Biochemist: How does a nanobody grip a mostly helical surface that mixes oily side chains with amides and charges? Our target is an HTH lysR-type domain-containing protein, possibly just one domain of it.

Target: MIEIHKLNAFVAVVEESNISKAANRLYMQQPPLTRLIKSLEQELGTVLFKRLPRGVEVTEAGRVLYQEAVSILAHAQAIPKRVQNIAQGLEGQLHIGFTHSVGLHPFLPTLLHQFREQFPAVTIQLEEESSRDLIDAVFNEKLDLIFCVSPRHFVPSCRVYMCWMNH

Starting nanobody: EVQLVESGGGLVQAGESLRLSCAASGSDFGFNIMGWYRQPPGKQREGVAAIFMDDYEIYAESVKGRFAISKANAKNTVYLQMNSLRPEDTAVYYCKVLQGRDSYWGQGTQVTVSS

The two are predicted to dock like this:
């Protein structure tokens, strides 16, 4: 199984084109780095570098791995923040329902703009429905939020709901 | 921009311990590698210890068994526990973090080990 630190080692060697410089970049000495690269080549069944008078050059197989490794490392780096954002409600998908009468008023576009400024990683999906269907959808967790023209309802099991009161 | 705040250096006697810490801020992304270099008086800067994203640890041969690296991912902080210190461990210790191709260095903290 390919381990993340082996991909880090491989990427450093490609980018430095020199095993000694890559080892220094990685806080290590050259023999341990050479072993990590050999282990990776063994796991993949191919050589990833060829020797040159002034260092190493990535092979064609190595070039393919480099493209994959950079993508894998970038995704792995982003995971903690994305998970924290979801747990805090700062990333993911937000399904918002509204009544026709609310849809005729400009306040919803203004509010959504302000929300997107504060939570840019949240994707918003909008649906227009009747008041009854909106309440049912929130209760069944098909919608996260509703906007309607009526007194505010207490909904104890809902994640979030809002009512626009016409005053 | 990434900023590094180092702490924990000082003057100690041989055989004693110190713990360095380095807190990184200013990035929404985790770091590929976090670690420490040192520069002894009159010598070139050398790697001491590092920890990878997957918790793989690297140590210079001269510090293996005496130094231990660790991290707190929630705080973007790396620690270096330095036990059984020797006069040859005297150096300016630099925190360094890697994020993609970019590297960021701390200002350094002096560790002095007297006989």
């Amino acid at each position: 199984m390919i381990e993340i630190h082996k991909l880090n080692a491989f990427v450093a060697v490609v980018e430095e084109s020199n095993i000694s410089k890559a080892a220094n970049r990685l806080y290590m000495q050259q023999p341990p780095l050479t072993r990590l690269i050999k282990s990776l080549e063994q796991e993949l069944g191919t050589v990833l570098f060829k020797r040159l008078p002034r260092g190493v050059e990535v092979t064609e197989a190595g070039r393919v791995l480099y493209q994959e490794a950079v993508s894998i490392l970038a995704h792995a780096q982003a995971i903690p923040k994305r998970v924290q954002n979801i747990a805090q409600g700062l990333e993911g998908q937000l399904h918002i329902g509204f009544t026709h009468s609310v849809g005729l008023h400009p306040f919803l576009p203004t509010l959504l703009h302000q929300f997107r400024e504060q939570f840019p990683a949240v994707t918003i999906q909008l649906e227009e429905e009747s008041s009854r269907d909106l309440i049912d959808a929130v209760f069944n967790e098909k919608l996260d939020l509703i906007f309607c023209v009526s007194p505010r309802h207490f909904v104890p099991s809902c994640r979030v709901y809002m009512c626009w009161m016409n005053h | 921009e990434v900023q590094l705040v180092e702490s924990g250096g000082g003057l100690v006697q041989a055989g004693e311990s110190l713990r360095l810490s380095c807190a990184a801020s200013g990035s929404d992304f985790g770091f590929n590698i976090m670690g420490w270099y040192r520069q002894p008086p009159g010598k070139q800067r050398e790697g001491v210890a590092a920890i990878f994203m997957d918790d793989y640890e690297i140590y210079a041969e001269s510090v293996k068994g005496r130094f231990a690296i660790s991290k707190a991912n929630a705080k973007n902080t790396v620690y270096l526990q330095m036990n059984s210190l020797r006069p040859e461990d005297t150096a300016v210790y630099y925190c360094k973090v890697l994020q993609g191709r970019d590297s960021y260095w701390g200002q350094g903290t002096q560790v002095t080990v007297s006989s």

Structural biologist: All structures and outcomes here are predicted, not measured. Numbering is sequential, without an antibody scheme. Initially, binder residues I33, Y37, A50 and K96 surround target Y27, CDR2 meets target H5, and CDR3 reaches target E15 and R25.

Biochemist: Each step alters the best binder so far, the template. What does G to Y at position 35 do?

Structural biologist: It ranks worse. This CDR1 glycine grazes target Y27, and tyrosine leaves no reliable pose, perhaps for lack of room.

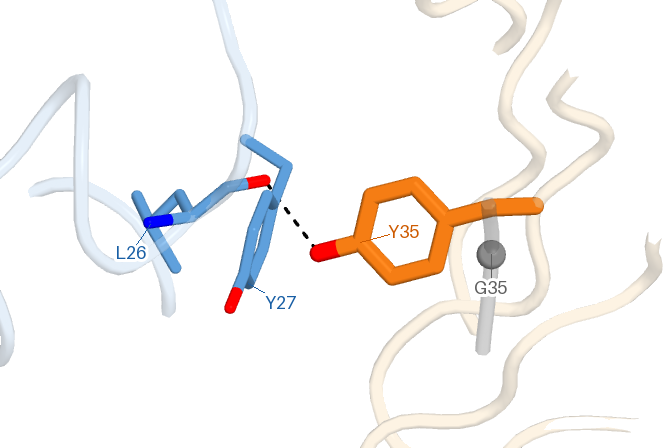
G to Y at position 35, with the old residue gray, the new orange, and target L26 and Y27 blue. These views use one predicted model apiece and draw its polar contacts as dashes; the description keeps to bonds found in a majority of the models.

Biochemist: And D to L at position 54?

Structural biologist: The modelled interface deteriorates sharply. In CDR2, aspartate rests against target I4 and H5, hydrogen bonding to their backbones and the histidine ring. Leucine's side chain cannot make those bonds, which may explain why its placement is uncertain.

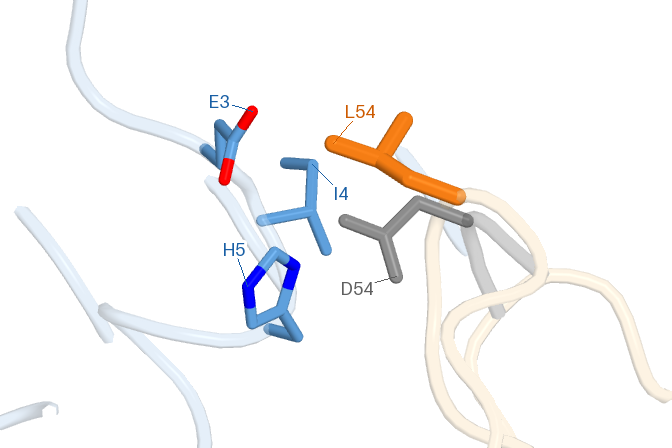
D to L at position 54, overlaid on the template's pose beside target E3, I4 and H5.

Biochemist: What about I to Y at position 58?

Structural biologist: It ranks better and becomes the template. This CDR2 isoleucine touched only target M28. Tyrosine also reaches target Y27 and P32 and hydrogen bonds to the Q29 backbone. A ring with a polar tip seems suited to this mix of nonpolar surface and accessible backbone.

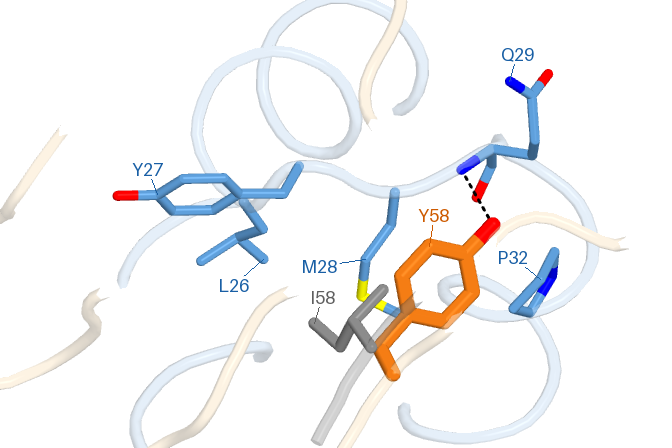
I to Y at position 58, with target Y27, M28, Q29 and P32.

Biochemist: Suppose we combine N to Q at position 32 with Y to R at position 56?

Structural biologist: The predicted effect is strongly negative, with no dependable pose. CDR1's N32 brushed target N8 and Q77, while CDR2's Y56 lay against target H5 and L36. The longer amide, the charge replacing a ring, or both could be responsible.

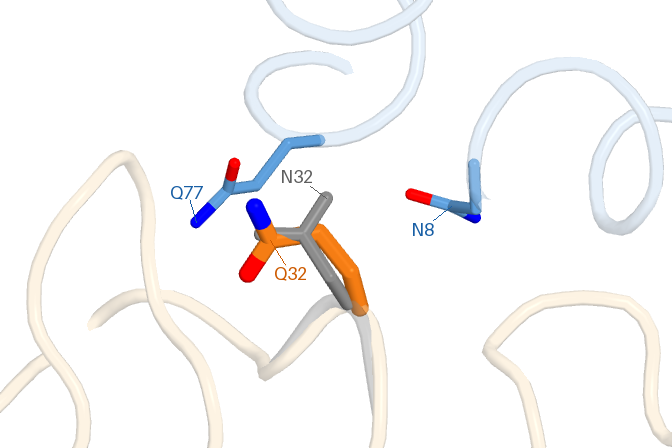
N to Q at position 32, overlaid on the template's pose near target N8 and Q77.

Biochemist: And G to V at position 35 with Y to M at position 58?

Structural biologist: That ranks far worse and cannot be placed confidently. Valine adds bulk where glycine skimmed target Y27, and methionine gives up the ring and hydroxyl that engaged the target's Y27 to P32 stretch. Their effects cannot be separated.

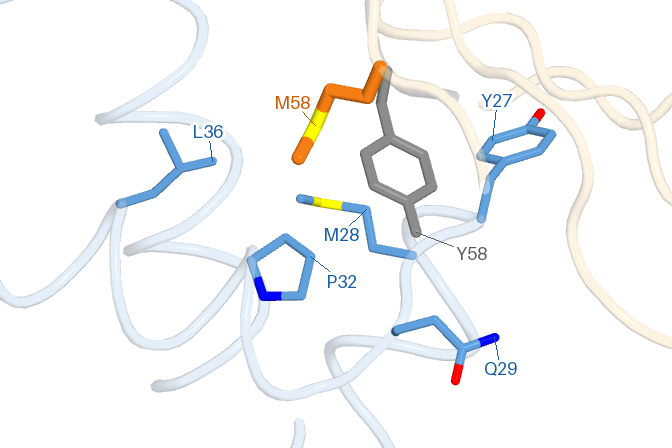
Y to M at position 58, overlaid on the template's pose near target Y27, M28, Q29 and P32.

Biochemist: How does F to W at position 52 fare?

Structural biologist: It is predicted to diminish binding greatly. This CDR2 phenylalanine sits against target H5 and N8. Tryptophan yields no trustworthy pose, suggesting its larger ring fits poorly against that helix.

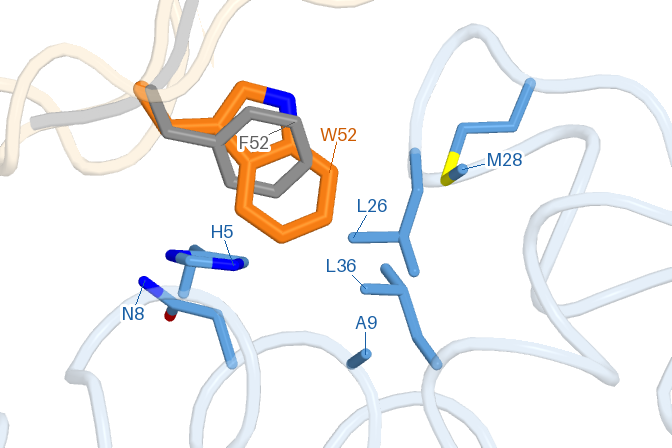
F to W at position 52, with target H5, N8, L26 and M28.

Biochemist: What of F to R at position 29?

Structural biologist: The predicted effect is positive, so this CDR1 swap is kept. Phenylalanine leaned on target K81, whereas arginine only grazes target Q77, and binder Y56 loses touch with target L36. The contacts don't explain the gain.

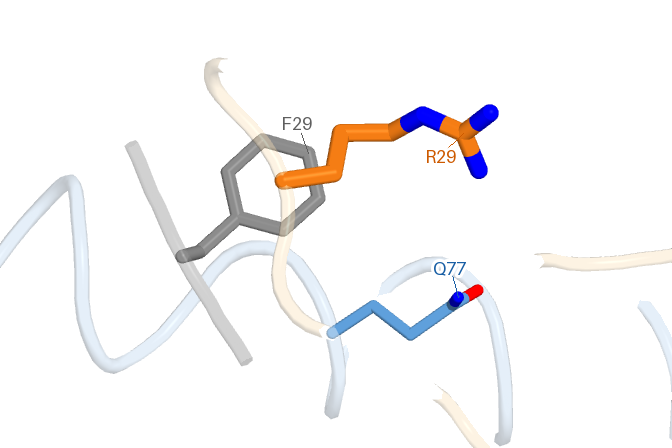
F to R at position 29 near target Q77, with the old binder overlaid on the new pose.

Biochemist: And F to Y at position 52 with R to E at position 101?

Structural biologist: The pair ranks far worse. Tyrosine still meets target H5 and N8 and adds a hydrogen bond to the target's L26 backbone. In CDR3, glutamate replaces the salt bridge to target E15 with neighbouring negative charges. Repulsion is a plausible cause, though neither swap is isolated.

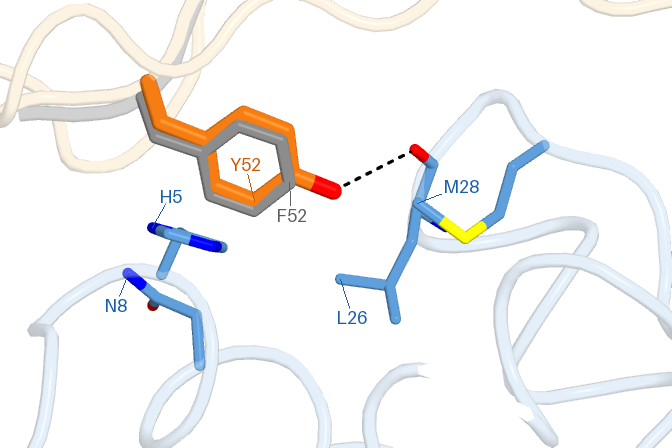
F to Y at position 52, with target H5, N8, L26 and M28.

Biochemist: What happens with N to D at position 32?

Structural biologist: The modelled interface deteriorates severely, leaving no reliable pose. In this template, asparagine hydrogen bonds to target N8 and Q77. Aspartate adds charge and removes a hydrogen bond donor, either of which might matter.

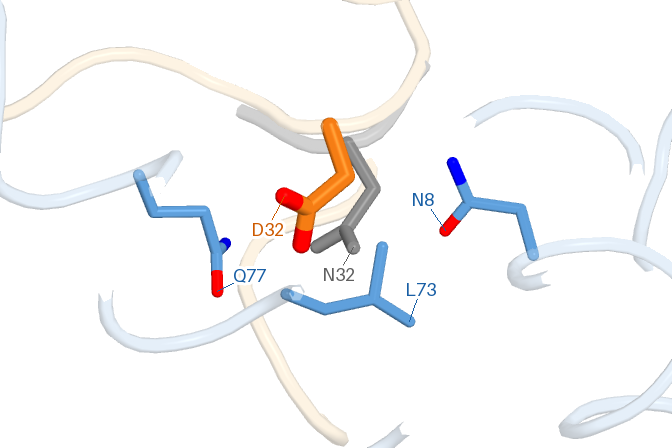
N to D at position 32, overlaid on the template's pose near target N8, L73 and Q77.

Biochemist: And I to Y at position 33?

Structural biologist: It ranks far worse. This CDR1 isoleucine nestles against target Y27. With tyrosine the pose becomes uncertain, possibly because another ring crowds that spot.

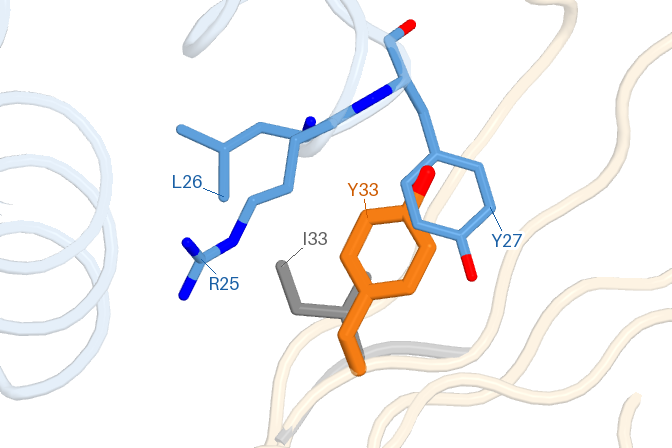
I to Y at position 33, overlaid on the template's pose beside target R25, L26 and Y27.

Biochemist: What about Y to I at position 58?

Structural biologist: The reversal is predicted to diminish binding substantially. Isoleucine keeps target M28 but loses Y27, P32 and the Q29 backbone bond. Binder Y37 also loses a hydrogen bond to the target's Y27 backbone. New contact between binder F52 and target L26 apparently cannot compensate.

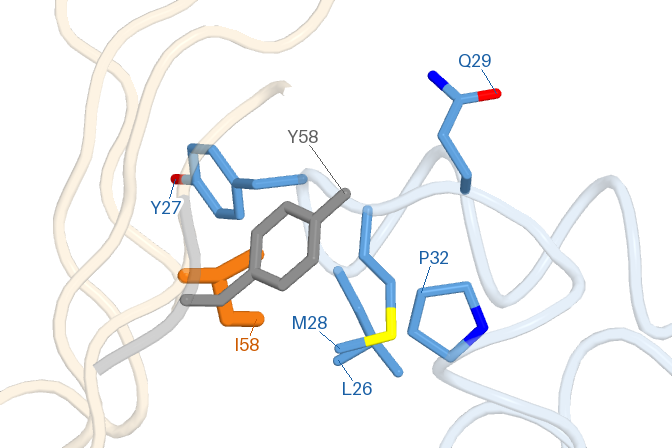
Y to I at position 58, with target Y27, M28, Q29 and P32.

Biochemist: And Y to V at position 58?

Structural biologist: This too ranks far worse. Valine retains target Y27 and M28 but misses Q29 and P32. Binder F52 and Y56 gain contact with target L26 and L36, respectively, while binder Y37 and K96 lose bonds to the target backbone at Y27 and R25. Tyrosine may help seat that whole segment.

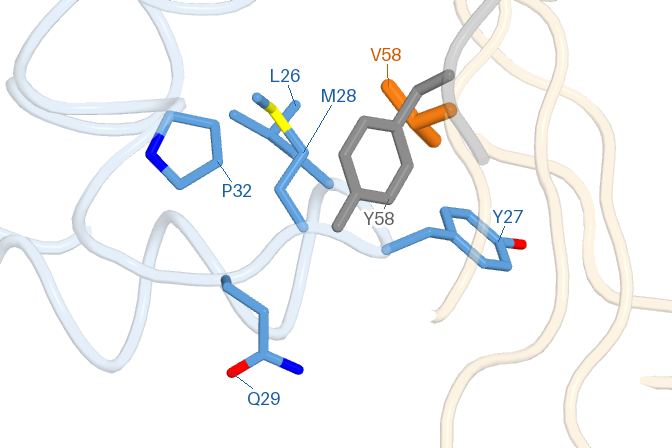
Y to V at position 58, with target Y27, M28, Q29 and P32.

Biochemist: How does Y to W at position 56 fare?

Structural biologist: It is predicted to boost binding and joins the template. Tyrosine by now touched only target H5. Tryptophan keeps that contact, hydrogen bonds to the histidine and reaches target L36. Its broad ring and NH donor probably suit these adjoining polar and oily residues.

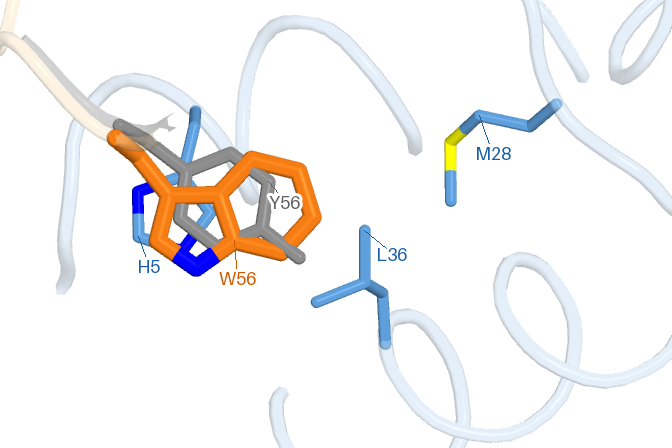
Y to W at position 56, with target H5, M28 and L36.

Biochemist: What does N to D at position 32 do in this template?

Structural biologist: The predicted effect is again strongly negative. Asparagine still bonded to target N8 and Q77, and aspartate again gives no convincing pose.

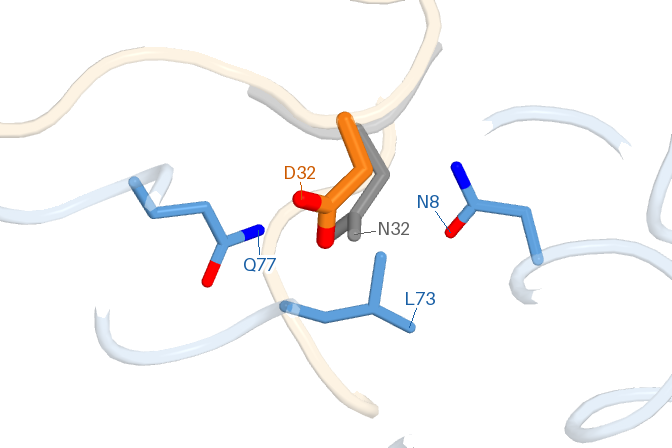
N to D at position 32, overlaid on the template's pose beside target N8, L73 and Q77.

Biochemist: And N to D at position 32 with S to E at position 103?

Structural biologist: The modelled interface improves, and both swaps are kept. Aspartate retains the hydrogen bond to target Q77 but loses the one to N8. In CDR3, serine had no consistent contact, while glutamate just brushes target R25. Only E103 distinguishes this from the previous step, so it appears to make D32 acceptable. Attraction to the arginine might contribute, but so faint a contact hardly explains the turnaround, and E103 is untested alone.

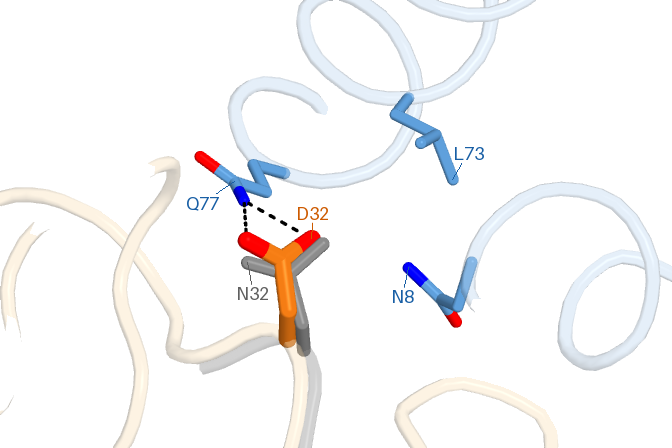
N to D at position 32, with target N8, L73 and Q77.

Biochemist: Which design is best overall?

Structural biologist: That one, carrying R29, D32, W56, Y58 and E103. It ranks far better than the start, with a confidently predicted interface.

Final nanobody: EVQLVESGGGLVQAGESLRLSCAASGSDRGFDIMGWYRQPPGKQREGVAAIFMDDWEYYAESVKGRFAISKANAKNTVYLQMNSLRPEDTAVYYCKVLQGRDEYWGQGTQVTVSS

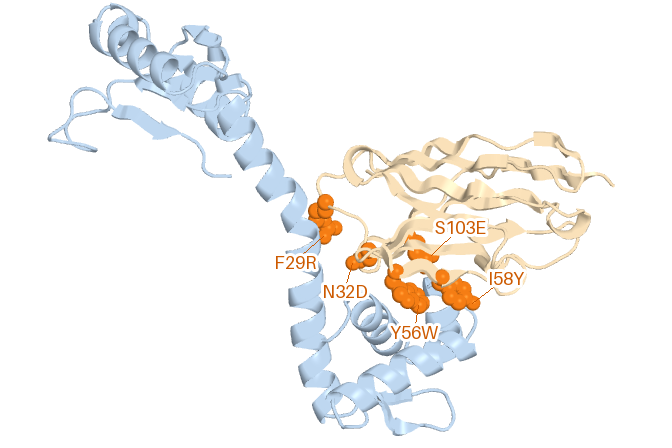
The final complex, with the target pale blue, the binder pale orange and changed side chains as orange spheres.

Biochemist: So what does this target want from a binder?

Structural biologist: The predictions favor aromatic rings with polar groups at binder positions 56 and 58: tryptophan against target H5, M28 and L36, and tyrosine against target Y27, M28 and P32. That tyrosine's bond to target Q29 is absent from the final model, so its packing may matter more. They also favor keeping binder D54 for hydrogen bonds to target I4 and H5, F52 against target H5 and N8, and probably R101 opposite target E15. Binder Y37 and K96 hold the target's backbone around Y27, though neither is varied.

In the binder, they disfavor tyrosine at 33 or 35, tryptophan at 52, leucine at 54 and small branched side chains at 58. Position 32 suits asparagine, with aspartate favored only alongside E103.